Interviewer: The target is a bacterial acyltransferase: MKWPYIKYRVLKAMNGTVAASRAMGCTVGDGCRILSKIVTTEPWLVKIGDRVTISANVTLVTHDGSGWLVSDERGRRFRYAPVTIGSDVFVGTGAIIMPGVRIGDRCVVGAGSVVTKSVPDGIVVAGNPARPISTWDDFTARVASWPAESDKIGADYRSRVDSIREQEYRPDMTSSA

The starting minibinder is: VKLNKGMTDKEFLEVLRSMPSMQAFRQEVKDGKATAESAIAKIGLFFGQLENISDKQLDILIKWLKS

Predicted structure:
């Protein structure tokens, strides 16, 4: 087991994920919720702005090891590239962010997405490969109708959830017209 | 005595308890005085030994430090 991994695990246990990530060399802004390990083998190539949520099971990738398959008299090939995320970004559970991707400000990355191209400011992307599916403005307008913290009623977690949860399932998916 | 993956959980804990610097660090954690710097300093002193432990043993170490 390698020293960087041990250091990270102990720092995370003592000071939490954001502090541990910064200590390992990542840049992480203020107000972030980091629920996945963002420390790669090149943590100085990971830069995250302010008010970013990284959900569980998110993978940031800062190198492409496939160059190992190709060599000549110059030796093996290497690809290292940064992953940069701006401010006011939500990265959904299970997303994969590929080397060299820059995600701008005010973005949402859908759960399970594989982001292979950079994401401009103000868009919502999803899929594998991830593609634009909406805008930040449409997202915020839609979310404005969701229940607020002040709408929750109850003494425990379950009762507070149940007081605001959706009663109806999402509509069946439709056939292509 | 060297830490290694072949140790039982009991043997592993006995070695940790025998290390004055680990006992001092554990006390800092219990007293709420541990910092990132103190964690790095204490654990870094045993760098070579800790690279030979399993994930389970690392979990035991972390749990013991906080107990």
């Amino acid at each position: 087991m390698k020293w960087p991994y041990i250091k990270y695990r102990v720092l995370k246990a003592m000071n939490g994920t954001v502090a541990a990530s910064r200590a390992m060399g990542c840049t992480v802004g203020d107000g972030c919720r980091i629920l996945s390990k963002i420390v790669t083998t090149e943590p100085w190539l990971v830069k995250i702005g302010d008010r970013v949520t990284i959900s569980a099971n998110v993978t940031l990738v800062t190198h492409d090891g496939s160059g190992w398959l190709v060599s000549d008299e110059r030796g093996r090939r290497f690809r290292y590239a940064p992953v940069t995320i701006g401010s006011d970004v939500f990265v959904g559970t299970g997303a994969i962010i590929m080397p060299g991707v820059r995600i701008g400000d005010r973005c949402v990355v859908g759960a399970g997405s594989v982001v292979t191209k950079s994401v401009p400011d103000g868009i919502v992307v999803a899929g594998n490969p991830a593609r634009p599916i909406s805008t930040w403005d449409d997202f915020t307008a839609r979310v404005a109708s969701w229940p607020a913290e002040s709408d929750k009623i109850g003494a425990d977690y379950r009762s507070r959830v149940d007081s605001i949860r959706e009663q109806e399932y999402r509509p069946d998916m439709t056939s292509s017209a | 005595v060297k830490l290694n993956k072949g140790m039982t959980d009991k043997e592993f804990l006995e070695v940790l308890r025998s290390m004055p610097s680990m006992q001092a660090f554990r006390q800092e954690v219990k007293d709420g005085k541990a910092t990132a710097e103190s964690a790095i300093a204490k654990i870094g002193l045993f760098f070579g030994q800790l690279e030979n432990i399993s994930d389970k043993q690392l979990d035991i170490l972390i749990k013991w430090l906080k107990s």

Designer: Every structure and outcome here is a computed prediction, with no binding measurements behind it.

Interviewer: Take I43L/G44V/D55F/L58P. In the binder, Ile43 rests on target Trp3 and Val10, Gly44 grazes Trp3, Asp55 touches Met1 and hydrogen-bonds to Tyr5, and Leu58 sits among Met1, Tyr5, Ile6 and Arg9. Does this variant at least match the start?

Designer: No, it is predicted to fall far short, with no reliable placement on the target. Proline may disrupt the binder's fourth helix, though no edit is isolated. The start remains the template, the best design so far and the base for further edits.

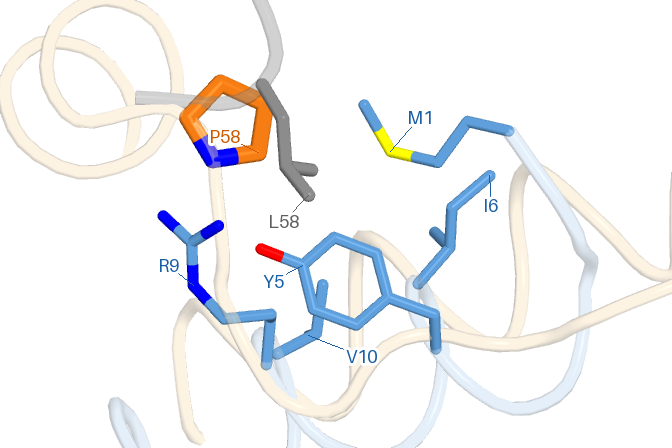
L58P, overlaid on the earlier pose, with the old side chain gray, the new one orange, and target Met1, Tyr5, Ile6 and Arg9 blue. Each close-up shows one of several predicted models, with close polar atoms joined by dashes; the text goes by what most predictions agree on, which may be fewer bonds.

Interviewer: Binder Phe47, in the third helix, lies against target Trp3. What impact does F47R have?

Designer: Predicted binding strength increases greatly, and this becomes the template. Arg47 still lies against Trp3, and binder Glu51 now touches that tryptophan too. Arginine's flat, charged end may suit the electron-rich ring through a cation-pi interaction.

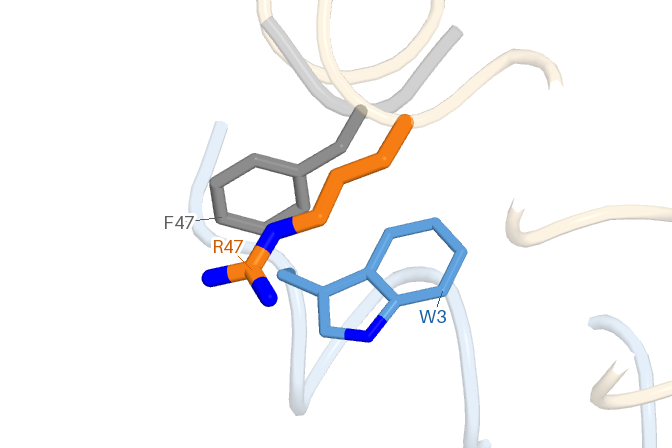
F47R beside target Trp3.

Interviewer: Binder Asp55 hydrogen-bonds to target Tyr5. Would D55E be worth keeping?

Designer: Not especially; predicted binding barely changes, so the template stays. The longer glutamate keeps the hydrogen bond, leans on Tyr5 and forms a salt bridge with target Arg9. The contacts don't explain why this brings no gain.

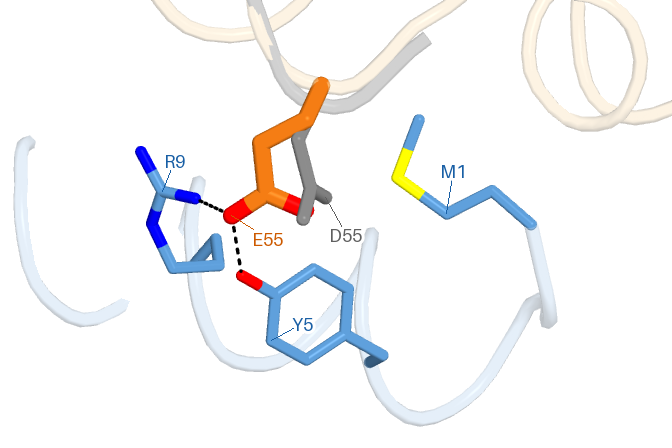
D55E with target Met1, Tyr5 and Arg9.

Interviewer: On the binder, Ala36 has a backbone hydrogen bond to target Asn15, Ile40 contacts Lys7 and Leu11, Glu51 bonds to the backbones of Met1 and Trp3 while resting on Trp3, and loop residue Ile53 brushes Met1. Which way does A36I/I40V/E51D/I53M shift affinity?

Designer: Downward, by prediction, so the template stands. Ile36 touches target Asn15 and Ala19 without the hydrogen bond, Val40 retains both neighbours, and Met53 reaches target Ile6. Asp51 keeps its bonds but stops resting on Trp3, while binder Asp55 trades its Tyr5 bond for contact with Met1. The losses may outweigh the added packing.

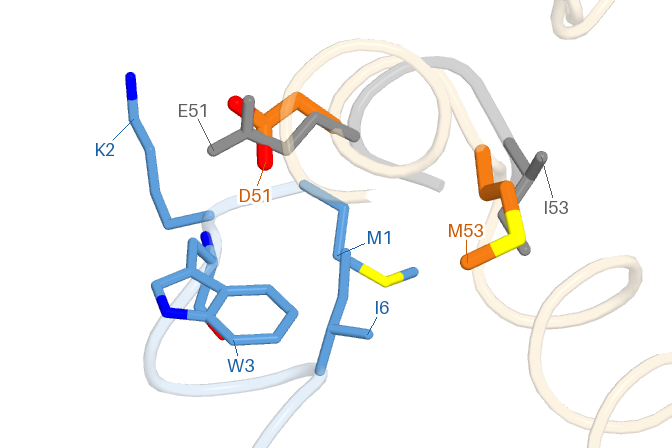
E51D/I53M near target Met1, Trp3 and Ile6.

Interviewer: Binder Ile43, Arg47 and Glu51 all meet target Trp3, and binder Leu65 meets target Met14. Would you expect I43T/R47E/E51R/L65Y to help engagement?

Designer: No, it is expected to hinder it severely, and the template is unchanged. No dependable bound structure emerges. Reversing two charges and adding a polar threonine may spoil the surroundings of Trp3, but the bulky tyrosine could also contribute.

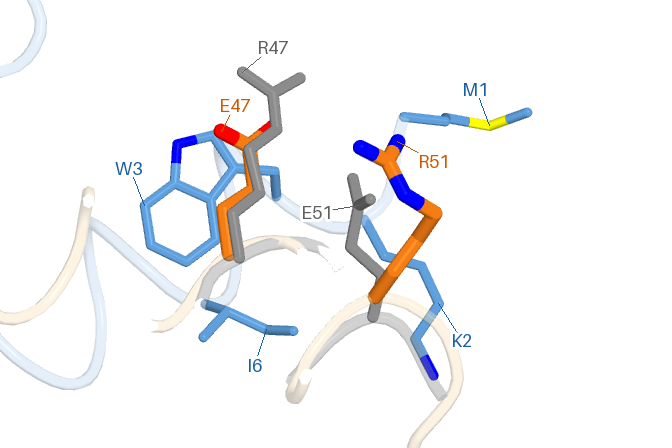
R47E/E51R near target Met1, Trp3 and Ile6.

Interviewer: R47I/D59Y replaces the binder's arginine on target Trp3 and its aspartate salt-bridged to target Arg9. I need something as good as the template. Does it clear that bar?

Designer: No, the prediction puts it far below, so neither edit stays. Its position on the target is uncertain. Both edits remove a charge from the interface, and either loss could be responsible.

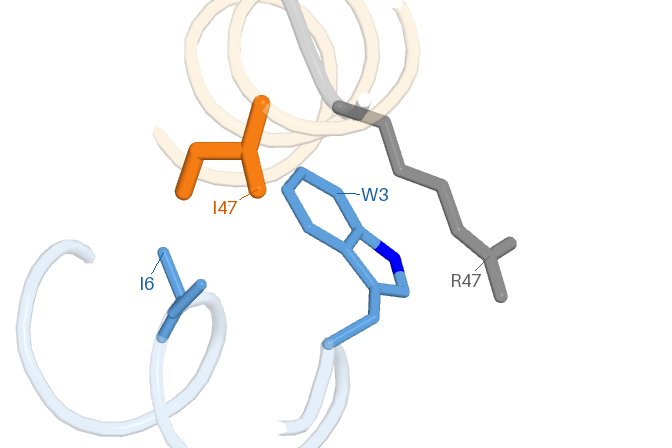
R47I, overlaid on the earlier pose, with target Trp3 and Ile6.

Interviewer: Binder Phe25 contacts target Met14, Ile40 meets Lys7 and Leu11, Leu50 meets Ile6, and Leu58 nestles among Met1, Tyr5, Ile6 and Arg9. What does F25H/I40Y/L50I/L58S do to binding?

Designer: Computed binding strength drops sharply, and the template holds. There is no trustworthy arrangement to inspect. Replacing phenylalanine and leucine with the more polar histidine and serine plausibly strips away hydrophobic packing.

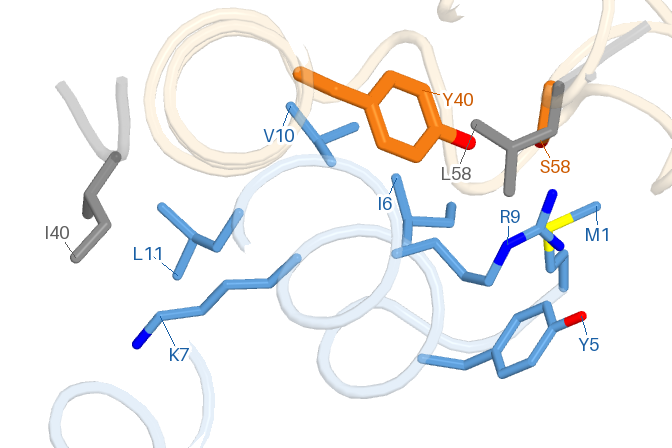
I40Y/L58S, overlaid on the earlier pose, with target Met1, Tyr5, Ile6, Lys7, Arg9 and Leu11.

Interviewer: Binder Thr35 skims target Asn15, Arg47 covers Trp3, Asp59 pairs with Arg9, and Ile62 contacts Arg9 and Ala13. Is T35S/R47W/D59T/I62M worth adopting?

Designer: No, predicted binding declines steeply, without a convincing docked structure. Like R47I/D59Y, this removes both Arg47 and Asp59, which suggests a shared cause without separating their roles.

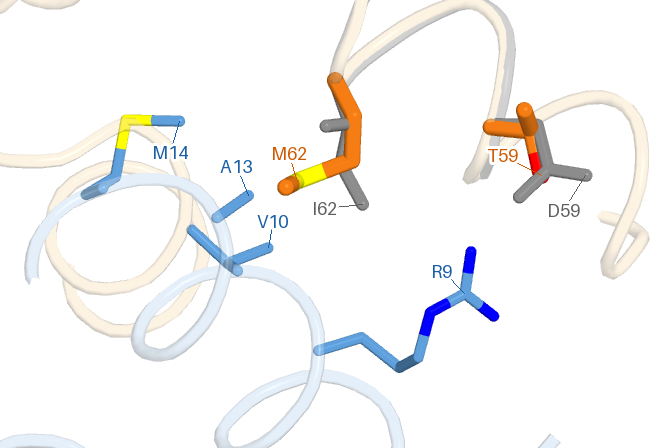
D59T/I62M, overlaid on the earlier pose, with target Arg9, Val10, Ala13 and Met14.

Interviewer: L58Q changes only the binder leucine lying among target Met1, Tyr5, Ile6 and Arg9. In which direction does affinity move?

Designer: Downward, in the prediction, so the template keeps leucine. Gln58 still touches Tyr5 and Ile6 and hydrogen-bonds to Arg9, but leaves Met1. Despite some new packing elsewhere, binder Ala36 and Glu51 lose their backbone bonds to target Asn15 and Met1. This site seems to prefer a hydrophobic side chain to an extra hydrogen bond.

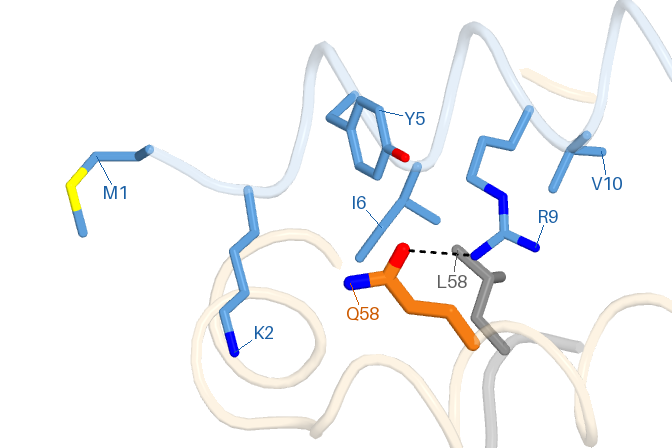
L58Q among target Met1, Tyr5, Ile6 and Arg9.

Interviewer: Binder Ile40 rests against target Lys7 and Leu11, and binder Asp55 bonds to target Tyr5. Should I40Q/D55E help?

Designer: Yes, it is expected to help, and both edits enter the template. Gln40 keeps both contacts and adds a hydrogen bond to Lys7, while Glu55 again bridges to target Arg9. Binder Leu50 and Ile53 also settle against target Trp3 and Met1, respectively. Since D55E alone changes little, glutamine probably drives the gain, by itself or together with the glutamate.

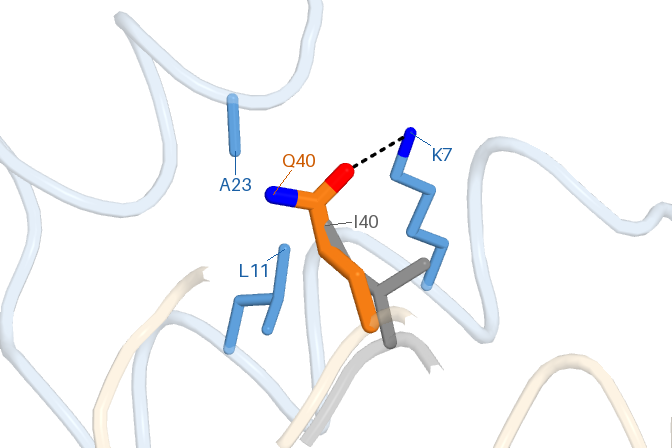
I40Q with target Lys7, Leu11 and Ala23.

Interviewer: Q40I/R47F replaces the binder's glutamine on target Lys7 and Leu11 and its arginine on target Trp3. Does it measure up to the template?

Designer: No, its predicted binding falls far short, and it is set aside. Ile40 and Phe47 touch the same partners, but the Lys7 hydrogen bond disappears, as does binder Leu50's contact with Trp3. Given the effect of F47R alone, losing arginine probably explains much of the drop.

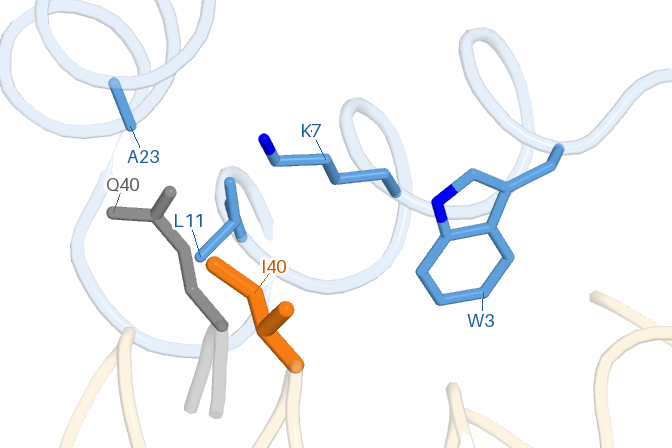
Q40I with target Trp3, Lys7, Leu11 and Ala23.

Interviewer: Binder Ala39 only just reaches target Leu11 and Asn15, while binder Arg47 sits on Trp3. What is the impact of A39L/R47K?

Designer: Modelled binding strength decreases, so the template stays. Leu39 reaches target Met14 and Lys47 remains on Trp3, but binder Ala34 and Ala36 lose their backbone bonds to Asn15. Leucine may crowd that corner, or lysine may replace arginine poorly, having its charge without its flat end.

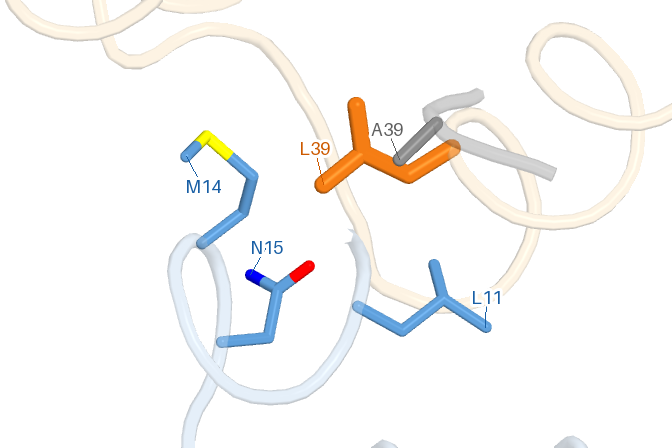
A39L beside target Leu11, Met14 and Asn15.

Interviewer: Binder Ala36 touches and bonds to target Asn15, and binder Leu58 contacts target Met1, Ile6 and Arg9. Would you keep A36S/L58G?

Designer: No, predicted binding declines. Both new residues make only glancing contact, and the bonds from binder Gln40 to target Lys7 and binder Glu55 to target Arg9 vanish. Glycine probably leaves a gap and loosens the helix, though serine may share the blame.

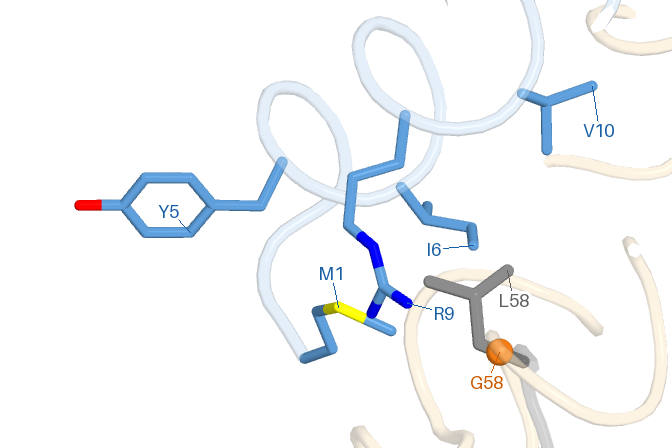
L58G among target Met1, Tyr5, Ile6 and Arg9.

Interviewer: In the binder's third helix, Glu37 and Lys42 have no lasting target contact, Ala39 grazes target Leu11 and Asn15, and Ile43 meets Trp3, Lys7 and Val10. Where does E37A/A39T/K42F/I43L send affinity?

Designer: Upward, by prediction, making this the template. Thr39 fits against target Leu11 and Met14 and hydrogen-bonds to Asn15, while Leu43 adds Leu11 to the existing contacts. Phe42 merely brushes Val10, and Ala37 stays clear. Binder Thr35 takes over Ala36's backbone bond to Asn15. Gln40 loses Lys7, so that bond appears dispensable. A better fit around Leu11 and Asn15 is plausible, but no single edit can take credit.

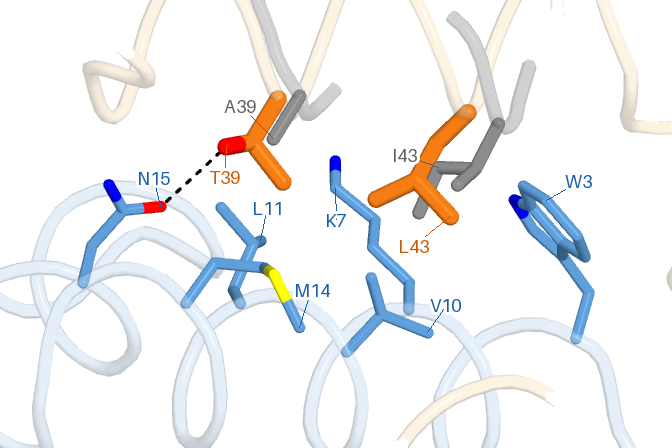
A39T/I43L with target Trp3, Lys7, Val10, Leu11, Met14 and Asn15.

Interviewer: Binder Glu55 touches target Met1 and Tyr5, hydrogen-bonds to Tyr5 and bridges to Arg9. Would E55R aid engagement?

Designer: No, predicted engagement seems unaffected, and the template keeps glutamate. Arg55 loses both polar interactions yet still lies against Met1 and Tyr5. Together with D55E, this suggests that the salt bridge here contributes little.

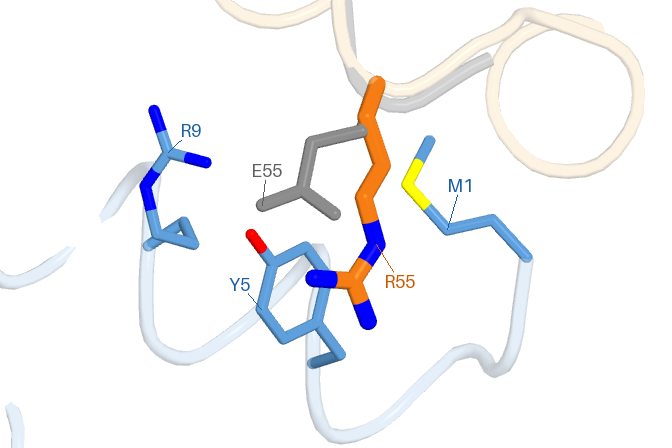
E55R with target Met1, Tyr5 and Arg9.

Interviewer: Binder loop residue Ala34 bonds through its backbone to target Asn15, and binder Leu43 spans target Trp3, Lys7, Val10 and Leu11. Is A34Y/L43H at least as good as the template?

Designer: No, it is predicted to fall short and is dropped. Tyr34 keeps the bond and adds target Val10 and Met14, but His43 retains only Trp3, and binder Phe25 and Thr39 leave Met14. Histidine may be too polar for this patch, or tyrosine may displace its neighbours.

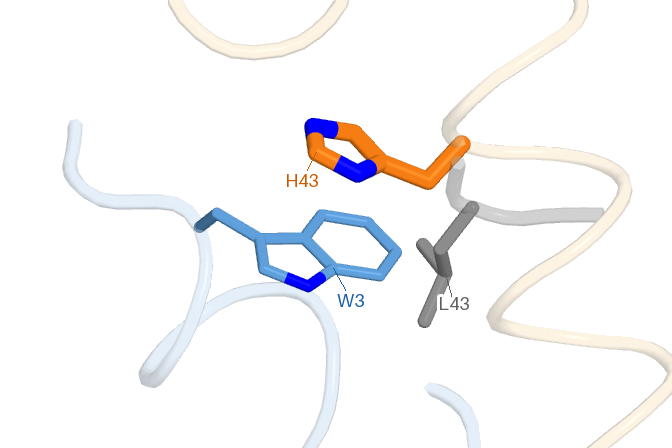
L43H beside target Trp3, with the old binder overlaid on the new pose.

Interviewer: Binder Thr39 contacts target Leu11 and Met14 and bonds to Asn15, while binder Arg47 rests on Trp3. How does T39H/R47K affect binding?

Designer: Predicted binding strength decreases, leaving the template in place. Lys47 still meets Trp3. His39 keeps the Asn15 bond but loses the packing, and binder Ala34 and Thr35 lose their backbone bonds to Asn15. As with A39L/R47K, either bulk at position 39 or the lysine could be responsible.

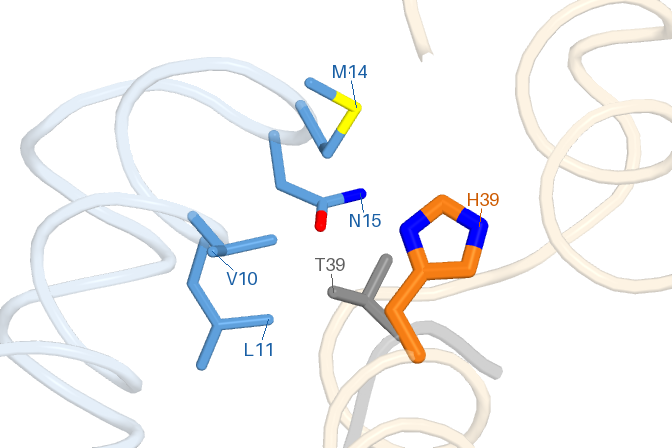
T39H with target Val10, Leu11, Met14 and Asn15.

Interviewer: Which design comes out best overall?

Designer: The one carrying E37A/A39T/I40Q/K42F/I43L/F47R/D55E, predicted to be far better than the start, with a confidently modelled interface: VKLNKGMTDKEFLEVLRSMPSMQAFRQEVKDGKATAASTQAFLGLFRGQLENISEKQLDILIKWLKS

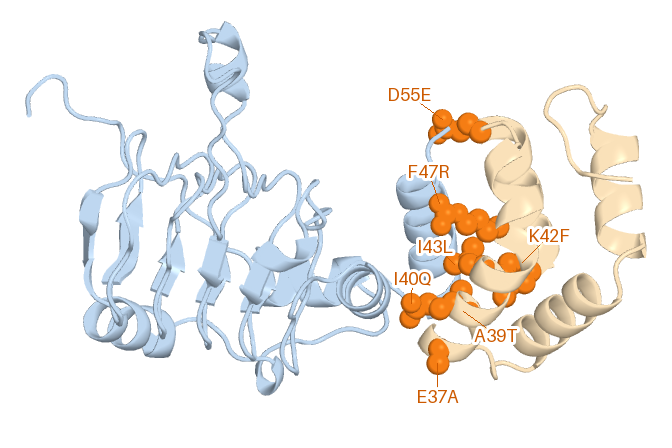
The final complex, with the target pale blue, the binder pale orange and side chains that differ from the start as orange spheres.

Interviewer: What does this target want from a binder?

Designer: The predictions most clearly favor arginine at binder position 47, against target Trp3, and leucine at 58, against target Met1, Ile6 and Arg9. Single edits support both. Combined edits point to an aliphatic residue at 43, glutamine at 40, and a compact threonine at 39, where it and the nearby loop backbone bond to target Asn15.

The best model also pairs binder Asp59 with target Arg9, sets binder Ile62 against target Arg9, Val10 and Ala13, and covers target Met14 with the binder's hydrophobic Phe25, Val29 and Leu65, though their individual worth is untested. Position 55 tolerates either charge.

The predictions disfavor polar or helix-breaking residues at 58 and giving up Arg47. Less certainly, they disfavor polar residues at 43, bulk at 39, removing Asp59, and extra packing that costs the backbone bonds to target Asn15.